Designing a nanobody against a Clostridium DUF1828 protein

The target is a DUF1828 domain-containing protein from Clostridium, possibly a single domain of it: MEIKFNGQNCNIIFSKYENGNTEFKIYDENGKAILSPTVDIGYKMNKEYVTLKNRDMTDSLGKELQEAGVLLKKMDSVTLEHSGALSIYILTDKARENL

The starting binder is this nanobody, numbered sequentially: EVQLVESGGGLVQPGGSLRLSCAASGYTSSIFGTGWYRQAPGKGREFVAAILSGGLTFYADSVKGRFTISRDNSKNTVYLQMNSLRAEDTAVYYCAAKVDVETKSLYWGQGTQVTVSS

Structure prediction before any mutation:
């Protein structure tokens, strides 16, 4: 899935964690890995759900991926004791075509 | 450290209902998810239901539509409402809290027995 991320043309590649939960990674236009934004929380989820581990409380990564057409809606948010937050999103229909 | 105390188990006839409670104490602000697991004699412990601190819920297929997990934040208590109970629901039910995504840092309660028999 091709997207614009941080003002750059990037590719998102979808895969699965061992329990079947959805994972994705972001690569630059040269195929170099930029970011692995998803985390597996250990509860089995429907394939349209993804969990992001944000470094800060602003959820800026999730908002940027919404603007890029990857994430549709935030379903839940929890604060981690020592850093950041977990944010659970539903994927857009376009993103789901890659599952 | 987090302590969990379960209550509400007992003997019930098929088709009956029970409500389990899991009261949490200690560093409860570190909990991002609280759930119920069950273990029947001679079997492994299986996932039943969970609720995240933001309210999202998950259910095992075997209990979906019959069990409802909920939370009362003012009491630091998670509930499992079990309706339409069946003999196969007989098990020790354990409450468990997740505090860390990357390690298996589960805090377990002592368990409460649920017995469904005619």
């Amino acid at each position: 899935m091709e997207i614009k991320f941080n003002g750059q043309n990037c590719n998102i590649i979808f895969s699965k964690y061992e329990n079947g939960n959805t994972e994705f990674k972001i690569y630059d236009e040269n195929g170099k890995a930029i970011l692995s934004p998803t985390v597996d929380i250990g509860y089995k989820m429907n394939k349209e759900y993804v969990t992001l581990k944000n470094r800060d409380m602003t959820d800026s990564l999730g908002k940027e991926l919404q603007e890029a057409g990857v994430l549709l809606k935030k379903m839940d948010s929890v604060t981690l004791e020592h850093s950041g937050a977990l944010s659970i999103y539903i994927l857009t229909d376009k993103a789901r075509e890659n599952l | 450290e987090v302590q969990l105390v379960e209550s509400g188990g007992g003997l019930v006839q098929p088709g009956g209902s029970l409500r389990l409670s899991c009261a949490a104490s200690g560093y409860t602000s570190s909990i991002f998810g609280t759930g119920w697991y069950r273990q029947a004699p001679g079997k492994g412990r299986e996932f039943v239901a969970a609720i995240l601190s933001g309210g999202l819920t998950f259910y095992a297929d075997s209990v979906k539509g019959r069990f409802t997990i909920s939370r009362d934040n003012s009491k630091n208590t998670v509930y499992l409402q079990m309706n339409s109970l069946r003999a196969e629901d007989t098990a020790v039910y354990y409450c468990a809290a997740k505090v860390d995504v990357e390690t298996k840092s589960l805090y377990w309660g002592q368990g409460t027995q649920v017995t469904v028999s005619s």

All structures and effects on binding here come from computer prediction, not laboratory measurement.

1. Q: Any binding penalty from changing the binder's phenylalanine 58 to leucine and lysine 98 to aspartate? A: Yes, a predicted penalty. Both originals rest on target Tyr43, with Phe58 also reaching Met45, and the candidate finds no reliable pose. Shorter side chains may leave that ring poorly covered.

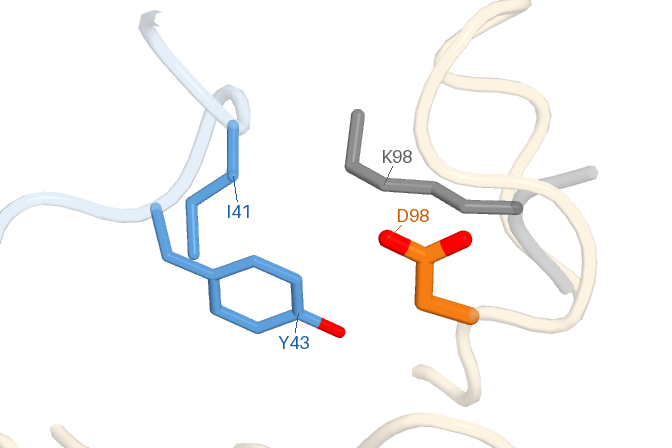
Lysine 98 to aspartate by target Ile41 and Tyr43, with old side chains gray, new ones orange and target residues blue. Each close-up shows one of several predicted models, with close polar atoms joined by dashes; the text goes by what most predictions agree on, which may be fewer bonds.

2. Q: Claim: leucine 52 to tyrosine with glycine 55 to isoleucine makes a better binder. Agree? A: Disagree; it is predicted to bind worse. In CDR2, Leu52 lies against target Ile41 and Tyr43, and Gly55's backbone hydrogen-bonds to Asp76. Extra bulk could crowd either site, though the new pose is uncertain.

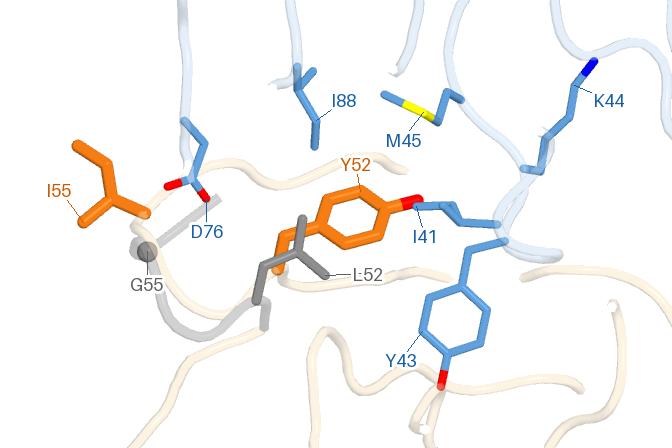
Leucine 52 to tyrosine and glycine 55 to isoleucine near target Ile41, Tyr43 and Asp76.

3. Q: Could you check whether tyrosine 27 to arginine with glycine 33 to alanine gives the target a stronger partner? A: Yes, a stronger one in the model, and it becomes the incumbent. In CDR1, Tyr27 has no lasting contact, whereas positively charged Arg27 forms a salt bridge with target Glu81. Ala33 packs against target Tyr43, which glycine only brushes. That tyrosine also gains binder Tyr37 and hydrogen bonds to the backbones of Gly35 and Ala96, although binder Phe32 and Leu52 give up contacts. Either change could be responsible.

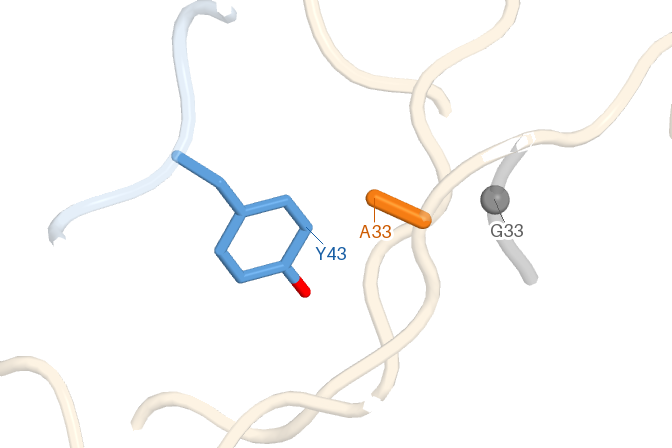
Glycine 33 to alanine beside target Tyr43.

4. Q: Any penalty from leucine 52 to serine and tyrosine 59 to phenylalanine? A: Yes, binding is predicted to suffer, and the pose is unresolved. Leu52 now leans on target Ile88, while Tyr59 merely grazes Asn46. Small, polar serine probably replaces that hydrophobic contact poorly.

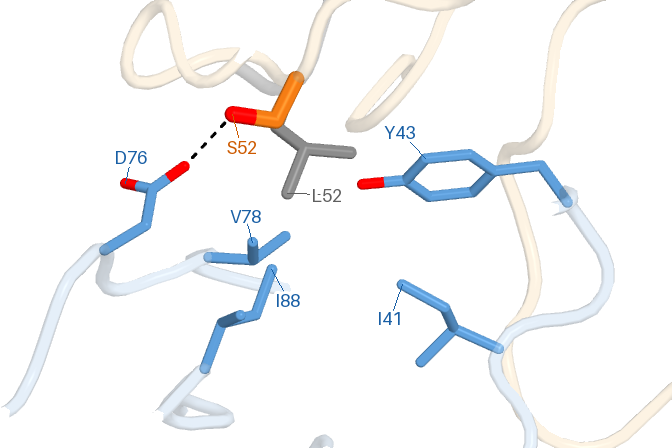
Leucine 52 to serine near target Asp76, Val78 and Ile88.

5. Q: Claim: leucine 52 to tyrosine, leucine 56 to aspartate and phenylalanine 58 to arginine beat the incumbent. Agree? A: Disagree; predicted binding is far worse, with no dependable placement. Leu56 nestles among target Tyr49, Met75, Asp76 and Ile88, and Phe58 meets Met45, Asn46 and Tyr49. Burying charges here is probably costly, especially an acid beside target Asp76.

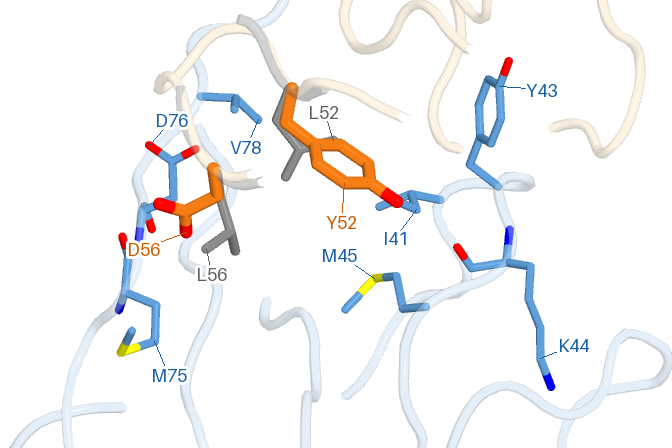
Leucine 52 to tyrosine and leucine 56 to aspartate, overlaid on the earlier pose, near target Met75 and Asp76.

6. Q: Do phenylalanine 32 to tyrosine, glycine 54 to tyrosine and alanine 96 to threonine make a stronger partner? A: No, a weaker one by prediction. Phe32 sits against target Ile41, Val78 and Leu80, an oily patch that may dislike a hydroxyl. Gly54 skims target residues 76 to 78, and Ala96's backbone bonds to Tyr43. Without a trustworthy new pose, the cause stays open.

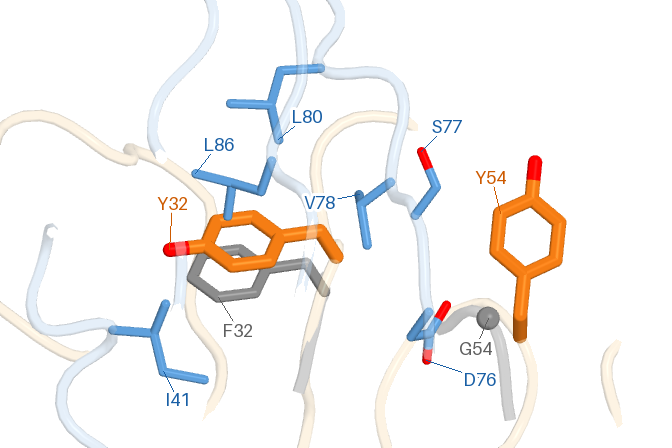
Phenylalanine 32 and glycine 54, each to tyrosine, near target Ile41, Val78 and Leu80.

7. Q: Any penalty from arginine 27 to tyrosine, alanine 33 to glycine and glutamate 102 to tyrosine? A: None predicted, and no bonus either, so the incumbent stays. The salt bridge to target Glu81 becomes a hydrogen bond, and Tyr43 loses several partners while gaining Gly33's backbone and Leu52. Position 102, previously free, now packs against target Ser83, perhaps offsetting the two reversions.

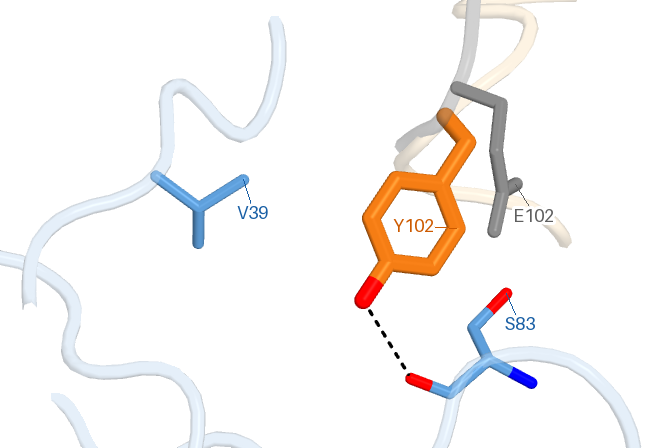
Glutamate 102 to tyrosine near target Val39 and Ser83.

8. Q: Claim: arginine 27 to proline, glycine 35 to methionine and leucine 56 to valine improve binding. Agree? A: Disagree; the model finds it far worse and cannot place it reliably. Proline cannot pair with target Glu81, methionine adds bulk where Gly35's backbone meets Tyr43, and valine has less reach toward Met75 and Ile88. Any could contribute.

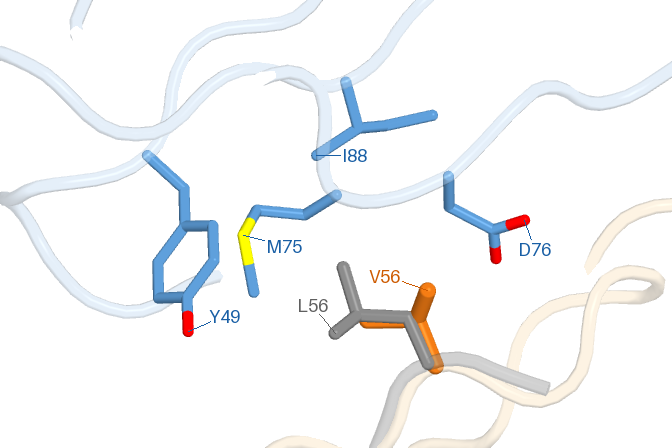
Leucine 56 to valine, overlaid on the earlier pose, among target Tyr49, Met75, Asp76 and Ile88.

9. Q: Would serine 30 to aspartate, leucine 56 to phenylalanine and phenylalanine 58 to tyrosine give a stronger partner? A: No, a much weaker one in the prediction, with its pose in doubt. Ser30 touches target Glu81, which could repel an aspartate. The other changes enlarge side chains lying against target Tyr49, but their effects cannot be separated.

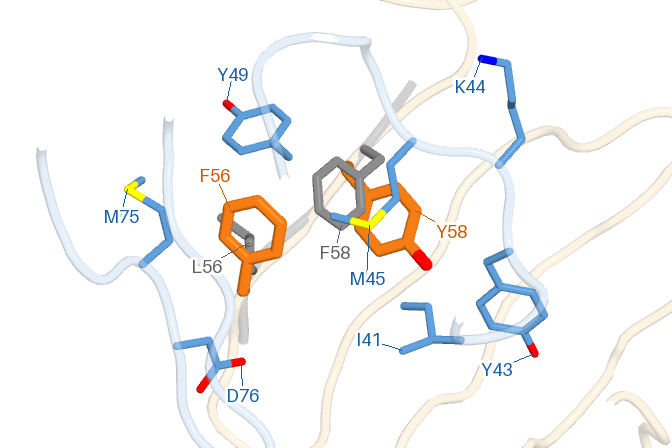
Leucine 56 to phenylalanine and phenylalanine 58 to tyrosine near target Met45, Tyr49 and Met75.

10. Q: Any penalty from glycine 54 to lysine and lysine 98 to arginine? A: Yes, a large predicted one, and no settled pose. Gly54 lightly touches target Asp76 to Val78, and Lys98 lightly touches Ile41 to Tyr43. Such faint contacts explain little, though the CDR2 turn may need glycine's flexibility.

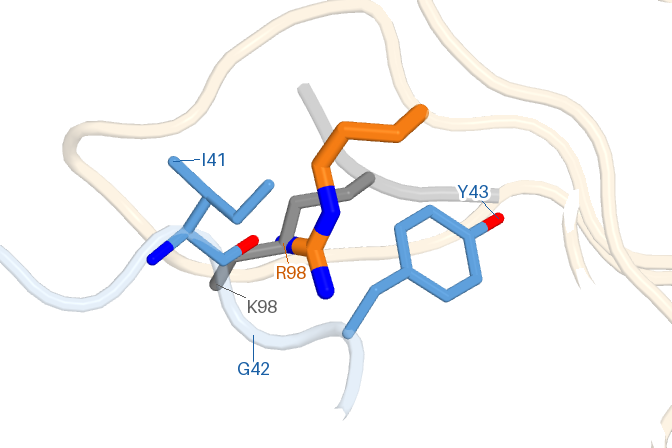
Lysine 98 to arginine beside target Ile41, Gly42 and Tyr43.

11. Q: Claim: leucine 52 to methionine, glycine 54 to aspartate and tyrosine 59 to arginine make a better binder. Agree? A: Disagree; it is expected to bind far worse, and its placement is unclear. The originals touch target Ile88, Asp76 to Val78, and Asn46 respectively. Again glycine 54 is lost, this time to an acid that target Asp76 might repel.

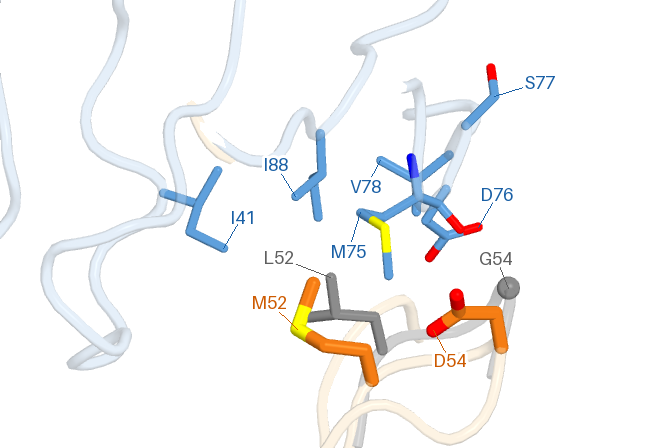
Leucine 52 to methionine and glycine 54 to aspartate near target Asp76, Val78 and Ile88.

12. Q: Can you tell me whether serine 30 to asparagine, glycine 35 to arginine and leucine 56 to isoleucine yield a stronger partner? A: No, a far weaker one as modelled, lacking a credible pose. Ser30 borders target Glu81, and Leu56 fills the site by Met75. As with methionine earlier, a long side chain at 35 may disturb the backbone bond to target Tyr43.

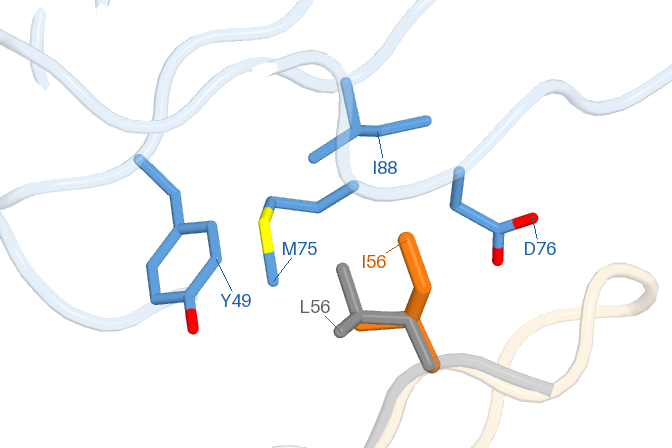
Leucine 56 to isoleucine, overlaid on the earlier pose, among target Tyr49, Met75, Asp76 and Ile88.

13. Q: Any penalty from glycine 55 to valine and phenylalanine 58 to leucine? A: Yes, the model predicts one and leaves the pose undecided. Valine may strain the turn beside target Asp76, while leucine offers less surface than a ring to Met45, Asn46 and Tyr49.

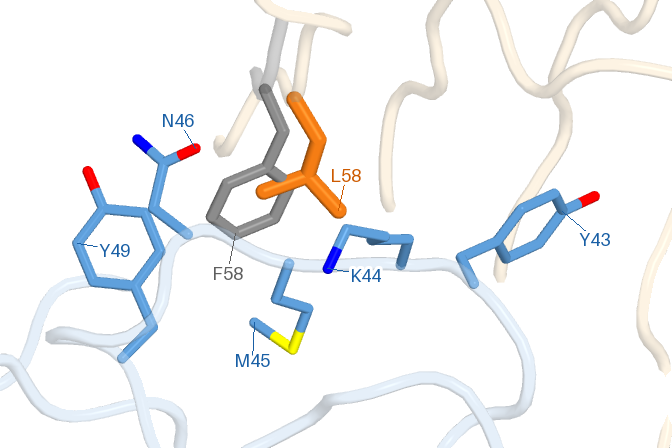
Phenylalanine 58 to leucine near target Met45, Asn46 and Tyr49.

14. Q: Claim: serine 53 to arginine, lysine 98 to arginine and leucine 106 to tyrosine beat the incumbent. Agree? A: Agree; predicted binding is far better, and this becomes the incumbent. Where serine grazes target Val78, Arg53 packs against it and hydrogen-bonds to Thr79's backbone. In CDR3, Arg98 turns a faint touch into packing on target Tyr43 and a bond to Ile41's backbone. Tyr106 keeps leucine's contact with Tyr43 and adds a bond to Gly42's backbone. Long hydrogen-bond donors seem to suit these exposed backbone groups. The credit is shared, and Arg98's appearance in candidate 10 suggests that loss came from Lys54 or the pairing.

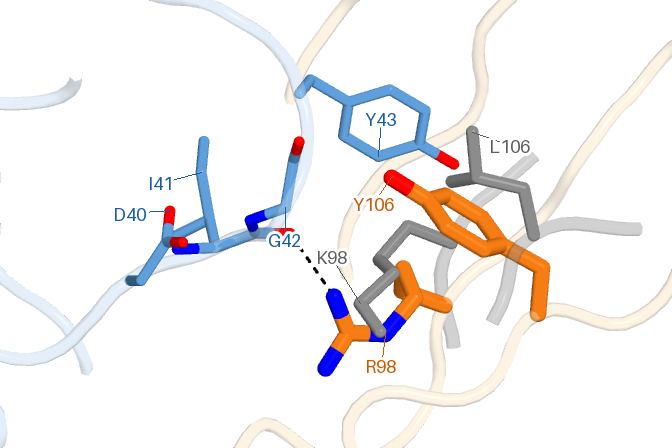
Lysine 98 to arginine and leucine 106 to tyrosine along target Asp40 to Tyr43.

15. Q: Do serine 30 to leucine, threonine 34 to methionine and leucine 52 to isoleucine offer a stronger partner? A: No, a far weaker one by computation. Leu30 presses on target Glu81 where serine hardly reaches, positions 34 and 52 keep their contacts, and binder Ala33 loses its backbone bond to target Tyr43. These small shifts do not readily explain so large a drop.

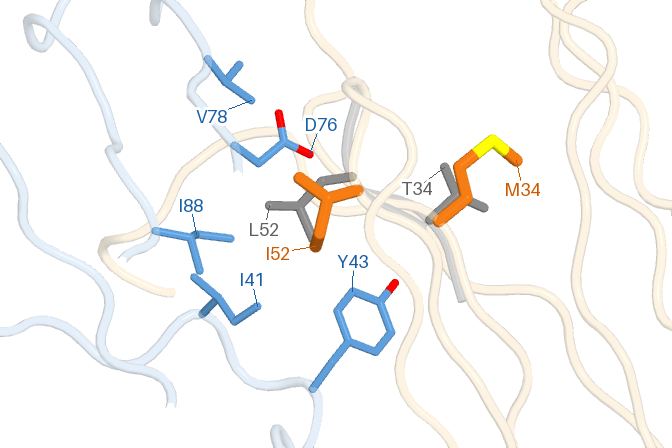
Leucine 52 to isoleucine and threonine 34 to methionine near target Tyr43, Asp76 and Ile88.

16. Q: Any penalty from phenylalanine 32 to tyrosine and tyrosine 106 to glycine? A: Yes, a heavy predicted penalty. Tyr32 bonds to target Ile41's backbone but abandons Val78 and Leu80. Gly106 loses hold of target Gly42 and Tyr43, and binder Arg98 shifts its bond from Ile41 to Gly42. The new polar contact apparently cannot repay the lost packing.

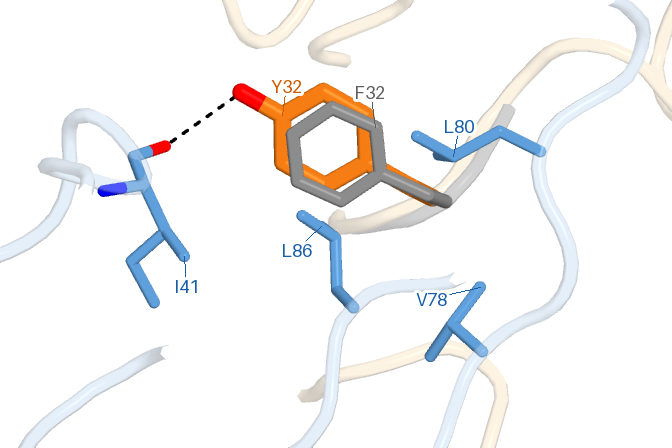
Phenylalanine 32 to tyrosine among target Ile41, Val78, Leu80 and Leu86.

17. Q: Claim: arginine 27 to tyrosine, phenylalanine 32 to tyrosine and tyrosine 106 to methionine improve binding. Agree? A: Disagree; the prediction is far worse, with no firm pose. The charge facing target Glu81 goes, as does the hydroxyl available to Gly42, and a polar group again enters the oily patch around Leu80.

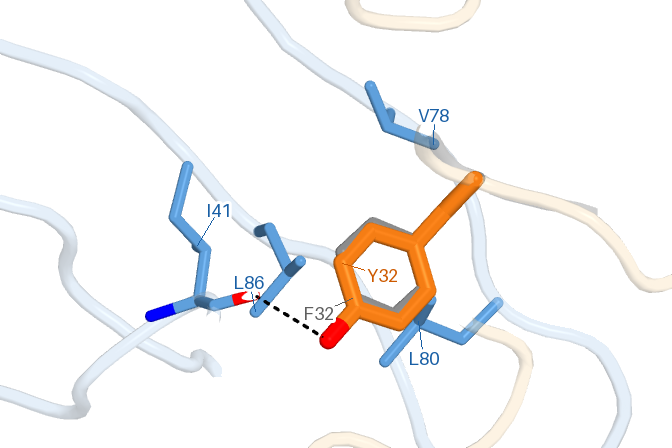
Phenylalanine 32 to tyrosine beside target Ile41, Val78, Leu80 and Leu86.

18. Q: Could you check whether threonine 34 to glycine with phenylalanine 58 to tyrosine gives a stronger partner? A: No, a much weaker one is predicted, and it cannot be positioned with confidence. Thr34 scarcely meets target Tyr43, so it may matter more for the binder's own shape. Phe58 lies against target Met45 and Tyr49, where a hydroxyl may fit badly.

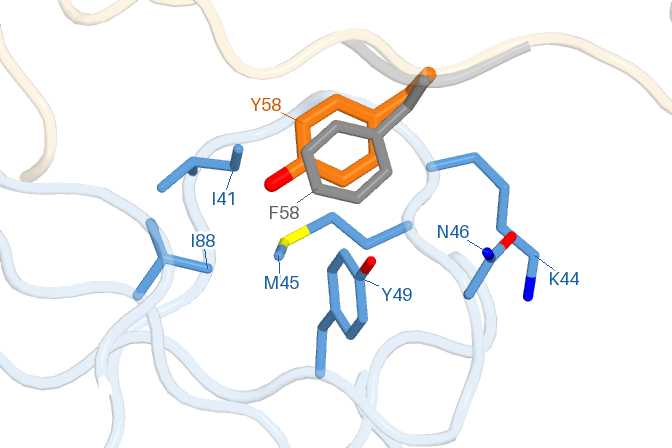
Phenylalanine 58 to tyrosine near target Met45 and Tyr49.

19. Q: Any penalty from leucine 56 to phenylalanine, threonine 57 to alanine and valine 99 to threonine? A: None; the model gives a bonus, and the candidate takes over. Phe56 keeps leucine's contacts with target Tyr49, Met75, Asp76 and Ile88, perhaps filling the site more fully. Binder Leu52 gains target Val78, and Phe58 trades Tyr49 for Ile41 and Tyr43. Positions 57 and 99 make no lasting contact either way but could act indirectly. Candidate 9's loss therefore probably involves Phe56's different company.

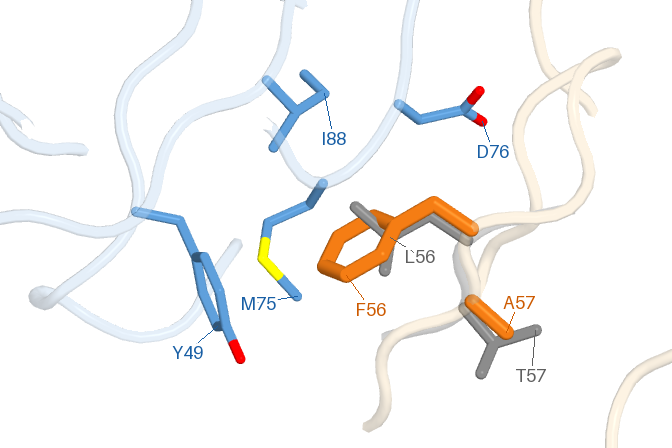
Leucine 56 to phenylalanine and threonine 57 to alanine near target Tyr49, Met75, Asp76 and Ile88.

The best design carries the changes from candidates 3, 14 and 19, and is predicted to bind far better than the start, with a confidently modelled interface: EVQLVESGGGLVQPGGSLRLSCAASGRTSSIFATGWYRQAPGKGREFVAAILRGGFAFYADSVKGRFTISRDNSKNTVYLQMNSLRAEDTAVYYCAARTDVETKSYYWGQGTQVTVSS

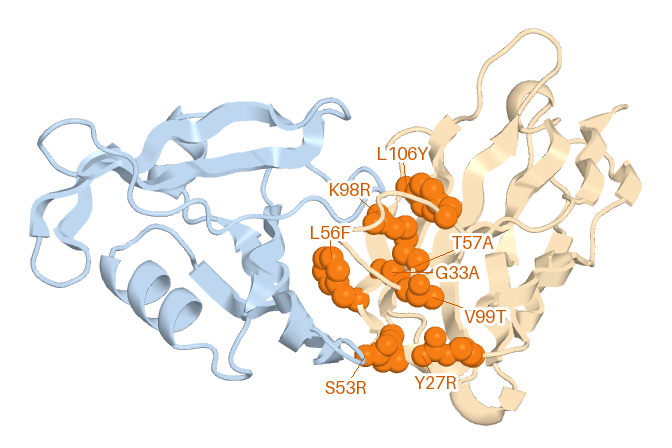
The final complex, target pale blue and binder pale orange, with side chains that differ from the start as orange spheres.

What does this target want? The predictions favor surrounding its Tyr43 with binder Ala33, Tyr37, Phe47, Ala50, Phe58, Arg98 and Tyr106. They favor hydrophobic side chains on the neighboring surface: Phe32 against target Ile41, Leu80 and Leu86, and Leu52 and Phe56 around target Ile88. Hydrogen-bond donors at binder positions 53, 98 and 106 reach the target's backbone, while binder Arg27 and Glu102 pair with target Glu81 and Lys53.

They disfavor adding a hydroxyl to the binder's Phe32 or Phe58, replacing Leu52, putting acids near target Asp76 or Glu81, and giving side chains to binder glycines 35, 54 and 55. Every candidate combines changes, so these preferences remain inferences.